The target is the S23 ribosomal protein from the FCB group: MREYGFEKLSVWQNSRKLVKQVYCLTKQLPSEEKFGLSSQMQRAIVSVSSNIAEGASRAGNKDQSHFYQTAYASLMEVLCQLMLCFDLGFIKEEKYNNIREAIDKISYQINQLRNSALNKPSQPSQPSQPSQPSKPSQSK

The starting binder is an antibody Fv: VH: QITLKESGPTLVKPTQTLTLTCTFSGFSLSSGFTDESWIRQPPGKALEWLASIDDDDDKDYNPSLKSRLTVTKDTSKNQVVLTMTNMDPVDTATYYCARDYGFGFDYWGQGTLVTVSS VL: DIQMTQSPSSLSTSVGDRVTITCRASQDVFKFLAWYQQKPGKAPKLLIYDASKLASGVASRFSGSGSGTDFTFTISSLQPEDVATYFCQQDLGTPYTFGQGTKLEIK

Modelled complex:
């Protein structure tokens, strides 16, 4: 069976695991949220994995970075919705912290992919600088 | 109180299959977002991560050993099982099971030394 | 695979001294680095996660810092019970990889 290039990406593999975590979490939400937070979180997290795979499959650097940026934005939407689930008392702090950590890892890896795509040799006069900081040196 | 305990043979002949069992106490394997992992340490050498399994039976393997490893979970017995085929003397190590709740490996078993020799 | 390299490989110092151990990752791992203590014949014990955060029940003399590829582990005032091997682990993604360890002894 052929393995496609995106299947080898650590960030894509991590996003698959996060999709399962989010789906498991959304099944625990009140039934009133079936068409609210549950539906919105499921759509957003699938978009993360889909856009990573599509970015990795594109030939042009600009196309790749666009899909990686879309994946990043979708991941931030999931983070927001996760925070709302915690604020509304739908999930316990331990589960919130666990999923938050996975989101932090994937967001950093997406930024690494986007920065790599922007920094490849391509057109003259294109921006080549990283668009995301690599990390804060002082966190808290 | 969470405890993990490895069990299985301590002596294995080359080419044989090793089967190790990790039994969890004080924690249910079906209760949360945790990974259960197998990690080995050859005498005097660095730790080497082997495999992980989560609460949805998703498995991840060290690519250098993937063809020889199988990890499974039995939630009714609260156990995780590692199978490693075609054992060789270089596989002599202390084998640990460990839990990861997203912030590193926070609980470890005491480890079991497996010696591979004729 | 992300290789983790520690320095020094061994260290001998006096009770009360400040101990510094470094860890270098072959690739950028951001904050996702853990430090462990392993005493002879025992399983590893998690001390530090996310580069600088203290694990539950760990003494405040232990600390960590760094981000990206360069990380530092510090014991502010060495105690007799701190004799052990210390090692780092990148926690960014699989395969998880560990440093070779730093053996700490007291003079």
């Amino acid at each position: 069976m052929r393995e496609y290039g995106f299947e080898k990406l650590s960030v894509w593999q991590n996003s698959r695991k996060l999709v399962k975590q989010v789906y498991c979490l959304t099944k625990q939400l009140p039934s009133e949220e079936k068409f609210g937070l549950s539906s919105q979180m499921q759509r957003a997290i699938v978009s993360v994995s889909s856009n990573i795979a599509e970015g990795a499959s594109r030939a042009g650097n600009k196309d790749q970075s666009h899909f990686y940026q879309t994946a990043y934005a979708s991941l931030m939407e999931v983070l927001c919705q996760l925070m709302l689930c915690f604020d509304l008392g739908f999930i316990k702090e331990e589960k919130y912290n666990n999923i938050r950590e996975a989101i932090d890892k994937i967001s950093y890896q997406i930024n690494q992919l986007r920065n790599s795509a922007l920094n490849k040799p391509s057109q003259p006069s294109q921006p080549s600088q990283p668009s995301q900081p690599s990390k804060p040196s002082q966190s808290k | 109180q969470i405890t993990l305990k490895e069990s299985g043979p301590t002596l294995v002949k080359p080419t044989q299959t090793l089967t190790l069992t990790c039994t969890f106490s004080g924690f249910s394997l079906s209760s949360g977002f945790t990974d259960e992992s197998w990690i080995r340490q050859p005498p005097g050498k660095a730790l080497e991560w082997l495999a992980s399994i989560d609460d949805d039976d998703d498995k991840d393997y060290n690519p250098s050993l993937k063809s020889r490893l199988t990890v499974t979970k039995d939630t009714s017995k609260n156990q995780v099982v590692l199978t490693m085929t075609n054992m060789d003397p270089v596989d002599t190590a202390t084998y640990y099971c460990a839990r990861d709740y997203g912030f590193g490996f926070d609980y470890w078993g005491q480890g079991t030394l497996v010696t591979v020799s004729s | 695979d992300i290789q983790m390299t520690q320095s020094p490989s061994s260290l001998s110092t006096s009770v009360g001294d400040r101990v510094t151990i470094t860890c270098r990752a072959s690739q950028d791992v951001f904050k996702f680095l853990a430090w462990y203590q392993q005493k002879p014949g025992k399983a590893p014990k998690l001390l530090i996660y996310d580069a600088s955060k203290l694990a539950s029940g760990v003494a405040s003399r232990f600390s960590g810092s760094g981000s990206g590829t360069d990380f530092t582990f510090t014991i502010s005032s060495l105690q007799p019970e701190d004799v052990a091997t210390y090692f780092c682990q990148q926690d960014l993604g699989t395969p998880y990889t560990f440093g070779q360890g730093t053996k700490l002894e007291i003079k």

The site lies on the target's helices. The heavy chain meets K17, K20 and Q21, along with a stretch from E94 to E101, and the light chain continues from E101 past D104 and K105 to Y108 and Q109. Target residues have no prefix, while binder residues carry H: or L: for heavy or light and are numbered sequentially along each chain. Every structure and binding outcome here is a model's prediction, not a measurement.

## H:Y101N

What happens when H:Y101N puts a small amide in place of a ring in CDR-H3? The variant runs about level with the start in silico. Asparagine gives up the tyrosine's packing against E94 but keeps the backbone hydrogen bond to N98. New contacts elsewhere, including H:D56 with K20 and H:F103 with N98, may compensate. The start remains the working design.

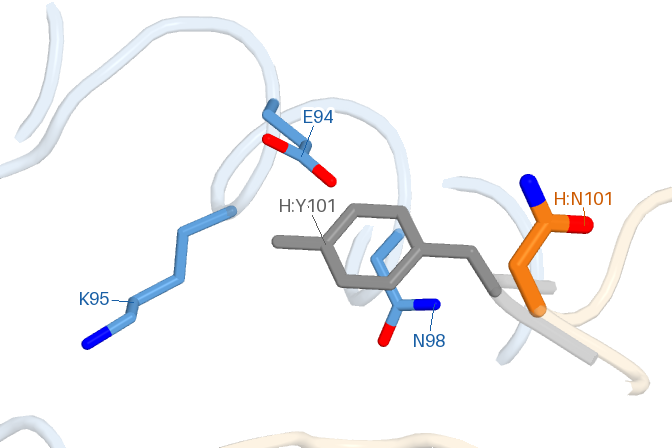
H:Y101N, with the old side chain in gray, the new one in orange, and target residues E94, K95 and N98 in blue. Dashes in these pictures mark polar contacts in a single prediction; the text follows the consensus of the predictions, so the two can differ.

## H:F103Y and L:F30I

How does H:F103Y in CDR-H3 fare alongside L:F30I in CDR-L1? The pair underperforms in silico and is dropped. H:F103 rests against N97 and E101, and L:F30 against Y108, but with a hydroxyl added to one ring and the other ring gone, the binder cannot be placed reliably. Either change could be responsible.

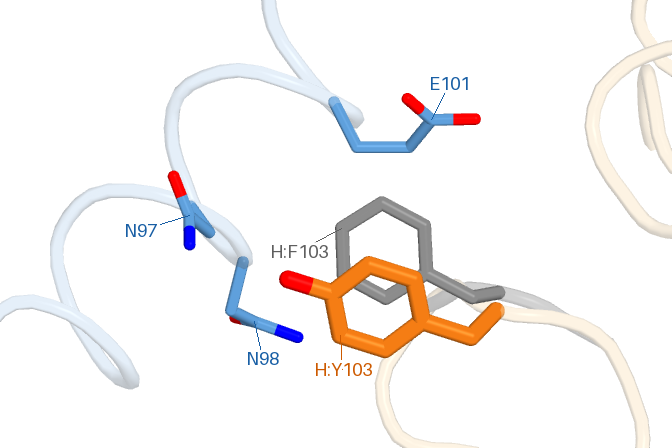
H:F103Y, overlaid on the earlier pose beside N97, N98 and E101.

## L:F30V

What about changing only the light-chain position, with L:F30V? This is a predicted loss, so phenylalanine stays. The variant has no dependable binding arrangement to inspect, but a short, branched valine probably cannot cover Y108 as a ring does.

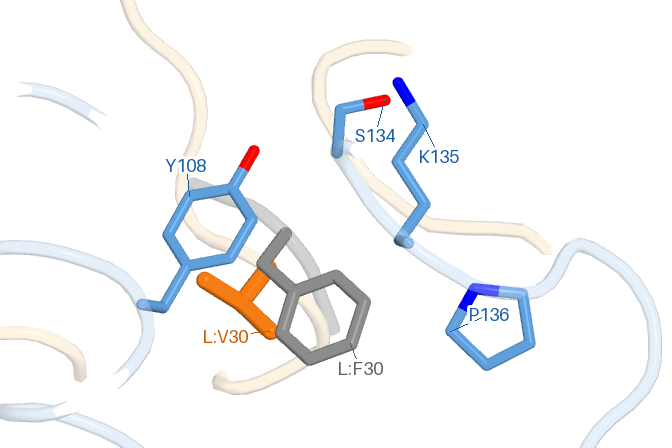
L:F30V on the earlier pose, with Y108, S134, K135 and P136.

## L:F30W

And a larger ring there, with L:F30W? It outperforms the start in silico and becomes the working design. Tryptophan keeps the contact with Y108 and also reaches D104, one helical turn away, while H:D56 comes to rest against K20. The broad indole seems to span a patch that phenylalanine only partly covers.

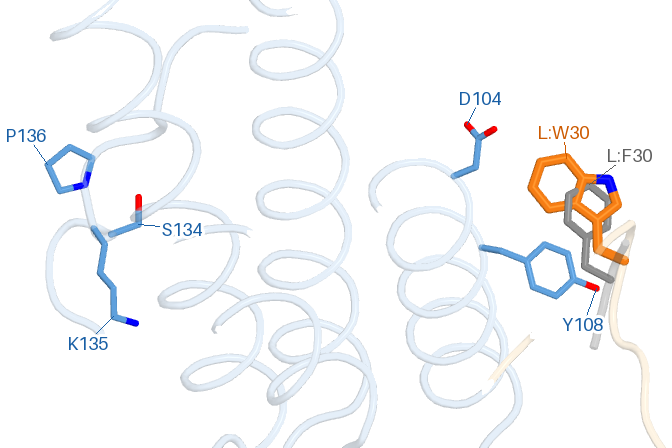
L:F30W with D104, Y108 and target residues S134 to P136.

## L:W30L

Can leucine fill the same role, through L:W30L? The predicted loss is large, and tryptophan is retained. Where the indole lies across D104 and Y108, the leucine variant yields no trustworthy pose. Taken with valine, this suggests that the patch calls for a flat aromatic surface and that hydrophobicity alone is insufficient.

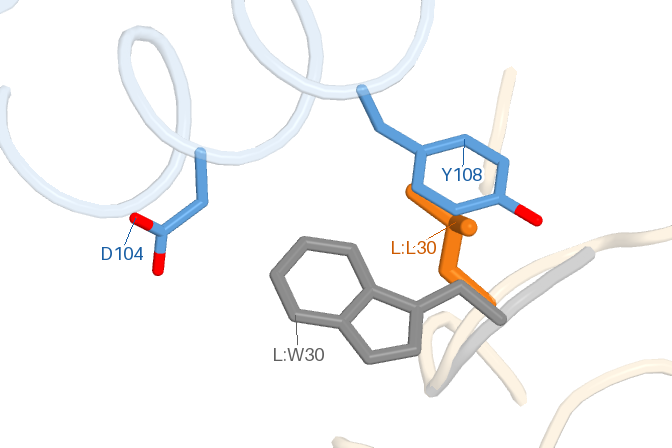
L:W30L, superimposed on the earlier pose next to D104 and Y108.

## L:D28F

What does another ring in CDR-L1 do, with L:D28F? It underperforms by a wide margin in silico and is set aside. The aspartate makes a hydrogen bond to Y108 that a phenylalanine side chain cannot. The variant's placement is uncertain, so the missing bond and the added bulk are both possible causes.

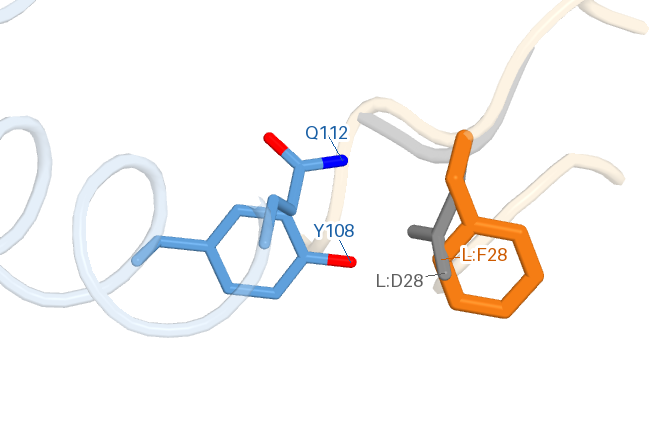
L:D28F on the earlier pose, near Y108 and Q112.

## H:Y101M and L:G93D

How do H:Y101M in CDR-H3 and L:G93D in CDR-L3 perform together? They bring a predicted gain, and both enter the working design. Methionine keeps the backbone hydrogen bond to N98, though here it lacks the tyrosine's contact with E94. Aspartate forms a hydrogen bond to S10, where glycine has no steady partner. That new bond is a plausible contributor, but the credit cannot be divided between the two changes.

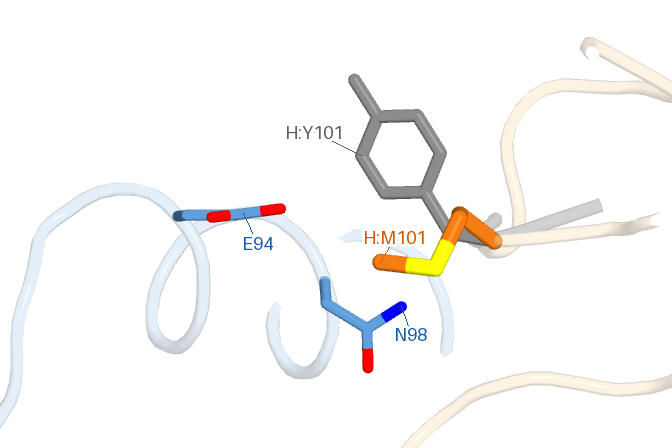
H:Y101M beside E94 and N98.

## L:D28Y

Does a ring with a hydroxyl suit CDR-L1, as in L:D28Y? The result is a large predicted loss, and aspartate stays. L:D28 both touches Y108 and hydrogen-bonds to it, whereas the tyrosine variant settles into no clear pose. Since tyrosine can also form hydrogen bonds, the aspartate's small size or charge may be what counts.

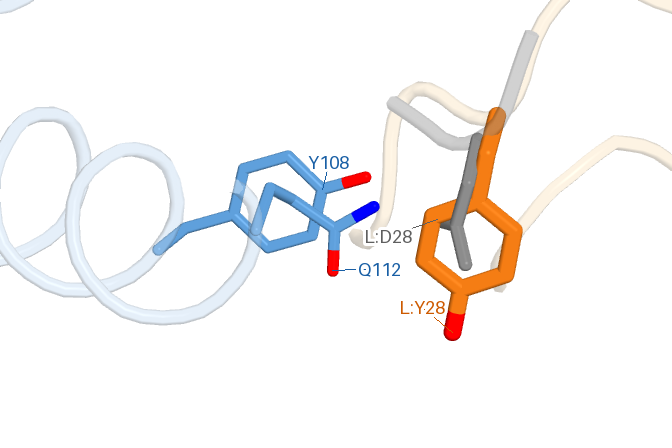
L:D28Y with Y108 and Q112.

## L:D28W and L:F32N

What if CDR-L1 trades one ring for another, with L:D28W and L:F32N? This variant heavily underperforms in silico, and neither change is kept. It removes both the aspartate that bonds to Y108 and the phenylalanine lying against E101, D104 and K105, and no convincing complex emerges. The other rings tried at L:28 suggest that tryptophan alone could do the damage, leaving the asparagine's effect unknown.

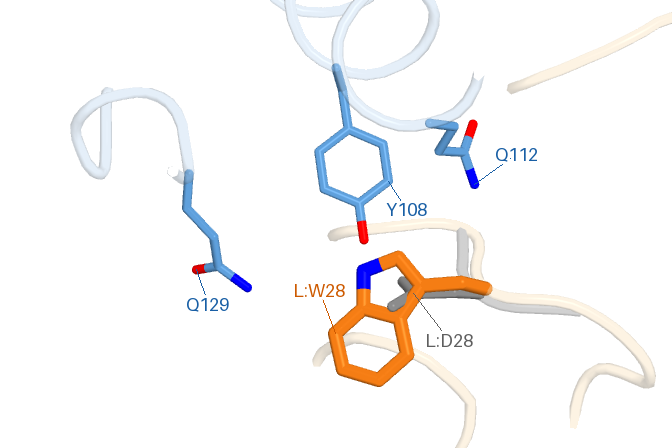
L:D28W, overlaid on the earlier pose with Y108, Q112 and Q129.

## L:D93L

How does CDR-L3 respond to the nonpolar swap L:D93L? A large predicted loss follows, so the working design keeps aspartate. Leucine's side chain cannot make the hydrogen bond to S10, and the binder's position becomes uncertain. Glycine also lacks that bond yet allows a defined pose, so a greasy, bulkier group in a polar spot is probably part of the cost.

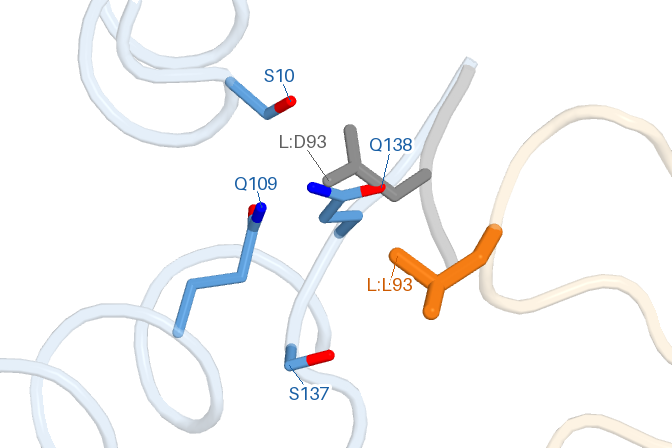
L:D93L with S10, Q109, S137 and Q138.

## H:D55W

What comes of placing a large aromatic in CDR-H2, with H:D55W? The variant outperforms the working design in silico and replaces it. The aspartate has no consistent target contact, while tryptophan lies against K20 and Q21, whose methylene groups can offer a ring some nonpolar surface. Other contacts appear too and may share in the gain: H:F33 reaches C24, H:D56 forms a salt bridge with K20, and L:L92 meets Y108.

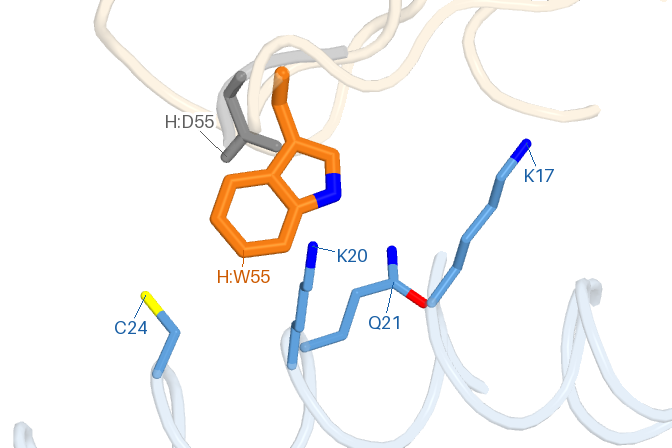
H:D55W beside K17, K20, Q21 and C24.

## H:F33S

Can a small polar residue serve in CDR-H1, through H:F33S? It underperforms in silico and is not carried forward. Phenylalanine nestles among Q21, C24, K95, N98 and I99, with a backbone hydrogen bond to N98. Serine only grazes N98, and the binder shifts on the target. The ring likely acts as an anchor across the two helical stretches.

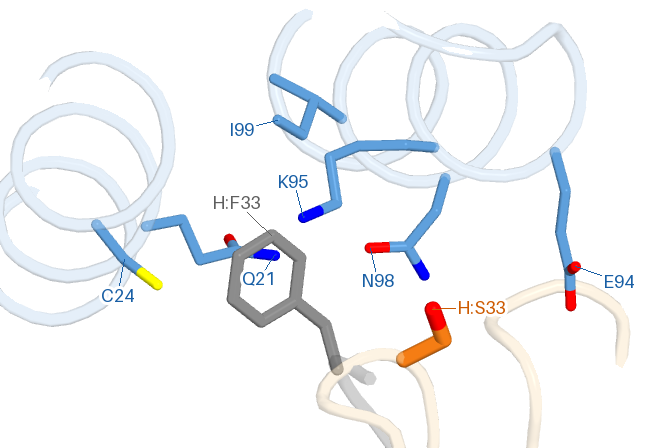
H:F33S among Q21, C24, E94, K95, N98 and I99.

## L:F32P

What does proline do in CDR-L1, with L:F32P? It produces a large predicted loss, and phenylalanine stays. The ring that covers E101, D104 and K105 is gone, and the model cannot place the variant with confidence. Lost packing is a likely cause, although proline's constrained backbone may also distort the loop.

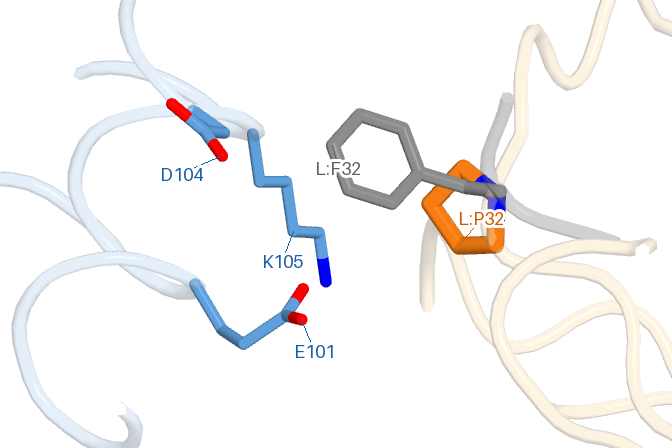
L:F32P next to E101, D104 and K105.

## L:L92M

Does an unbranched side chain make a difference in CDR-L3, with L:L92M? It gives a predicted gain and joins the working design. Leucine touches only Y108, while methionine lies along K105, Y108 and Q109 and adds a backbone hydrogen bond to K105. Its length and flexibility seem to fit the helix well enough to offset the loss of the salt bridge between L:D91 and K105.

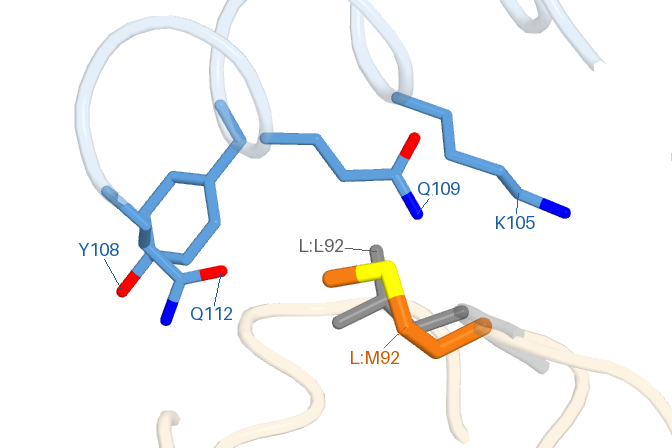
L:L92M with K105, Y108, Q109 and Q112.

## L:D50I

What happens when L:D50I removes a charge from CDR-L2? The variant underperforms sharply in silico, so aspartate is kept. L:D50 sits close to the similarly charged E101, and isoleucine replaces that apparent repulsion with packing, so the local contacts do not explain the result. The cost may lie nearby, where H:F103 loses touch with N97 and N98, and L:K31 loses a salt bridge to E101.

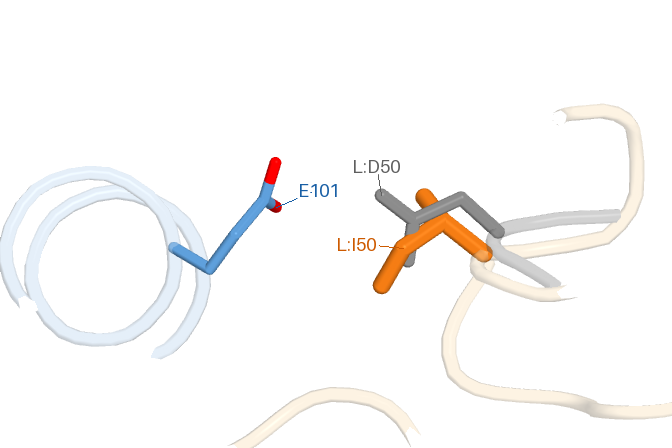
L:D50I beside E101.

## The resulting design

The best design of the series is: VH: QITLKESGPTLVKPTQTLTLTCTFSGFSLSSGFTDESWIRQPPGKALEWLASIDWDDDKDYNPSLKSRLTVTKDTSKNQVVLTMTNMDPVDTATYYCARDMGFGFDYWGQGTLVTVSS VL: DIQMTQSPSSLSTSVGDRVTITCRASQDVWKFLAWYQQKPGKAPKLLIYDASKLASGVASRFSGSGSGTDFTFTISSLQPEDVATYFCQQDMDTPYTFGQGTKLEIK

It carries H:D55W, H:Y101M, L:F30W, L:L92M and L:G93D. In silico it far outperforms the start, and its interface is modelled with confidence.

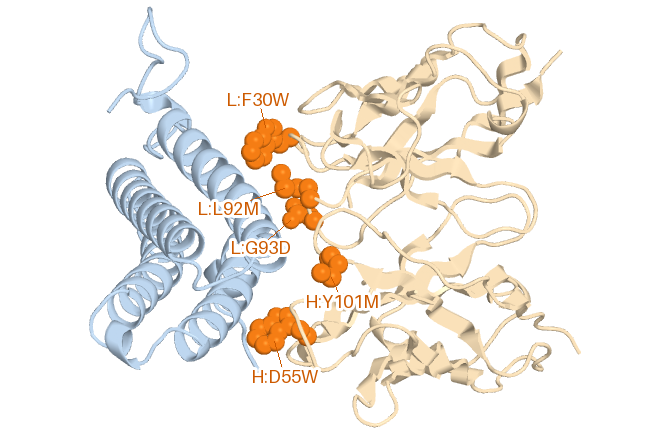
The whole final complex, with the target in pale blue, the binder in pale orange and side chains that differ from the start as orange spheres.

## What this target wants

The predictions favor broad side chains laid against these largely polar helices. On the heavy chain, that means phenylalanine at H:33 between Q21 and N98, and tryptophan at H:55 over K20, Q21 and C24. On the light chain, it means a large aromatic at L:30 for D104 and Y108, phenylalanine at L:32 for E101, D104 and K105, and flexible methionine at L:92 for K105, Y108 and Q109. H:F103 covers N97, N98 and E101, though it is never varied alone. H:101 looks more tolerant, perhaps because it bonds to N98 through its backbone.

Around that packing, the favored design places polar partners: aspartates at L:28 for Y108 and Q112 and at L:93 for S10 and Q109, acidic CDR-H2 residues facing K17 and K20, and L:K31 facing E101 and D104.

The predictions argue against smaller aliphatic residues at L:30, rings at L:28, serine at H:33, proline at L:32 and leucine at L:93. They also favor keeping aspartate over isoleucine at L:50, even with a like charge beside it.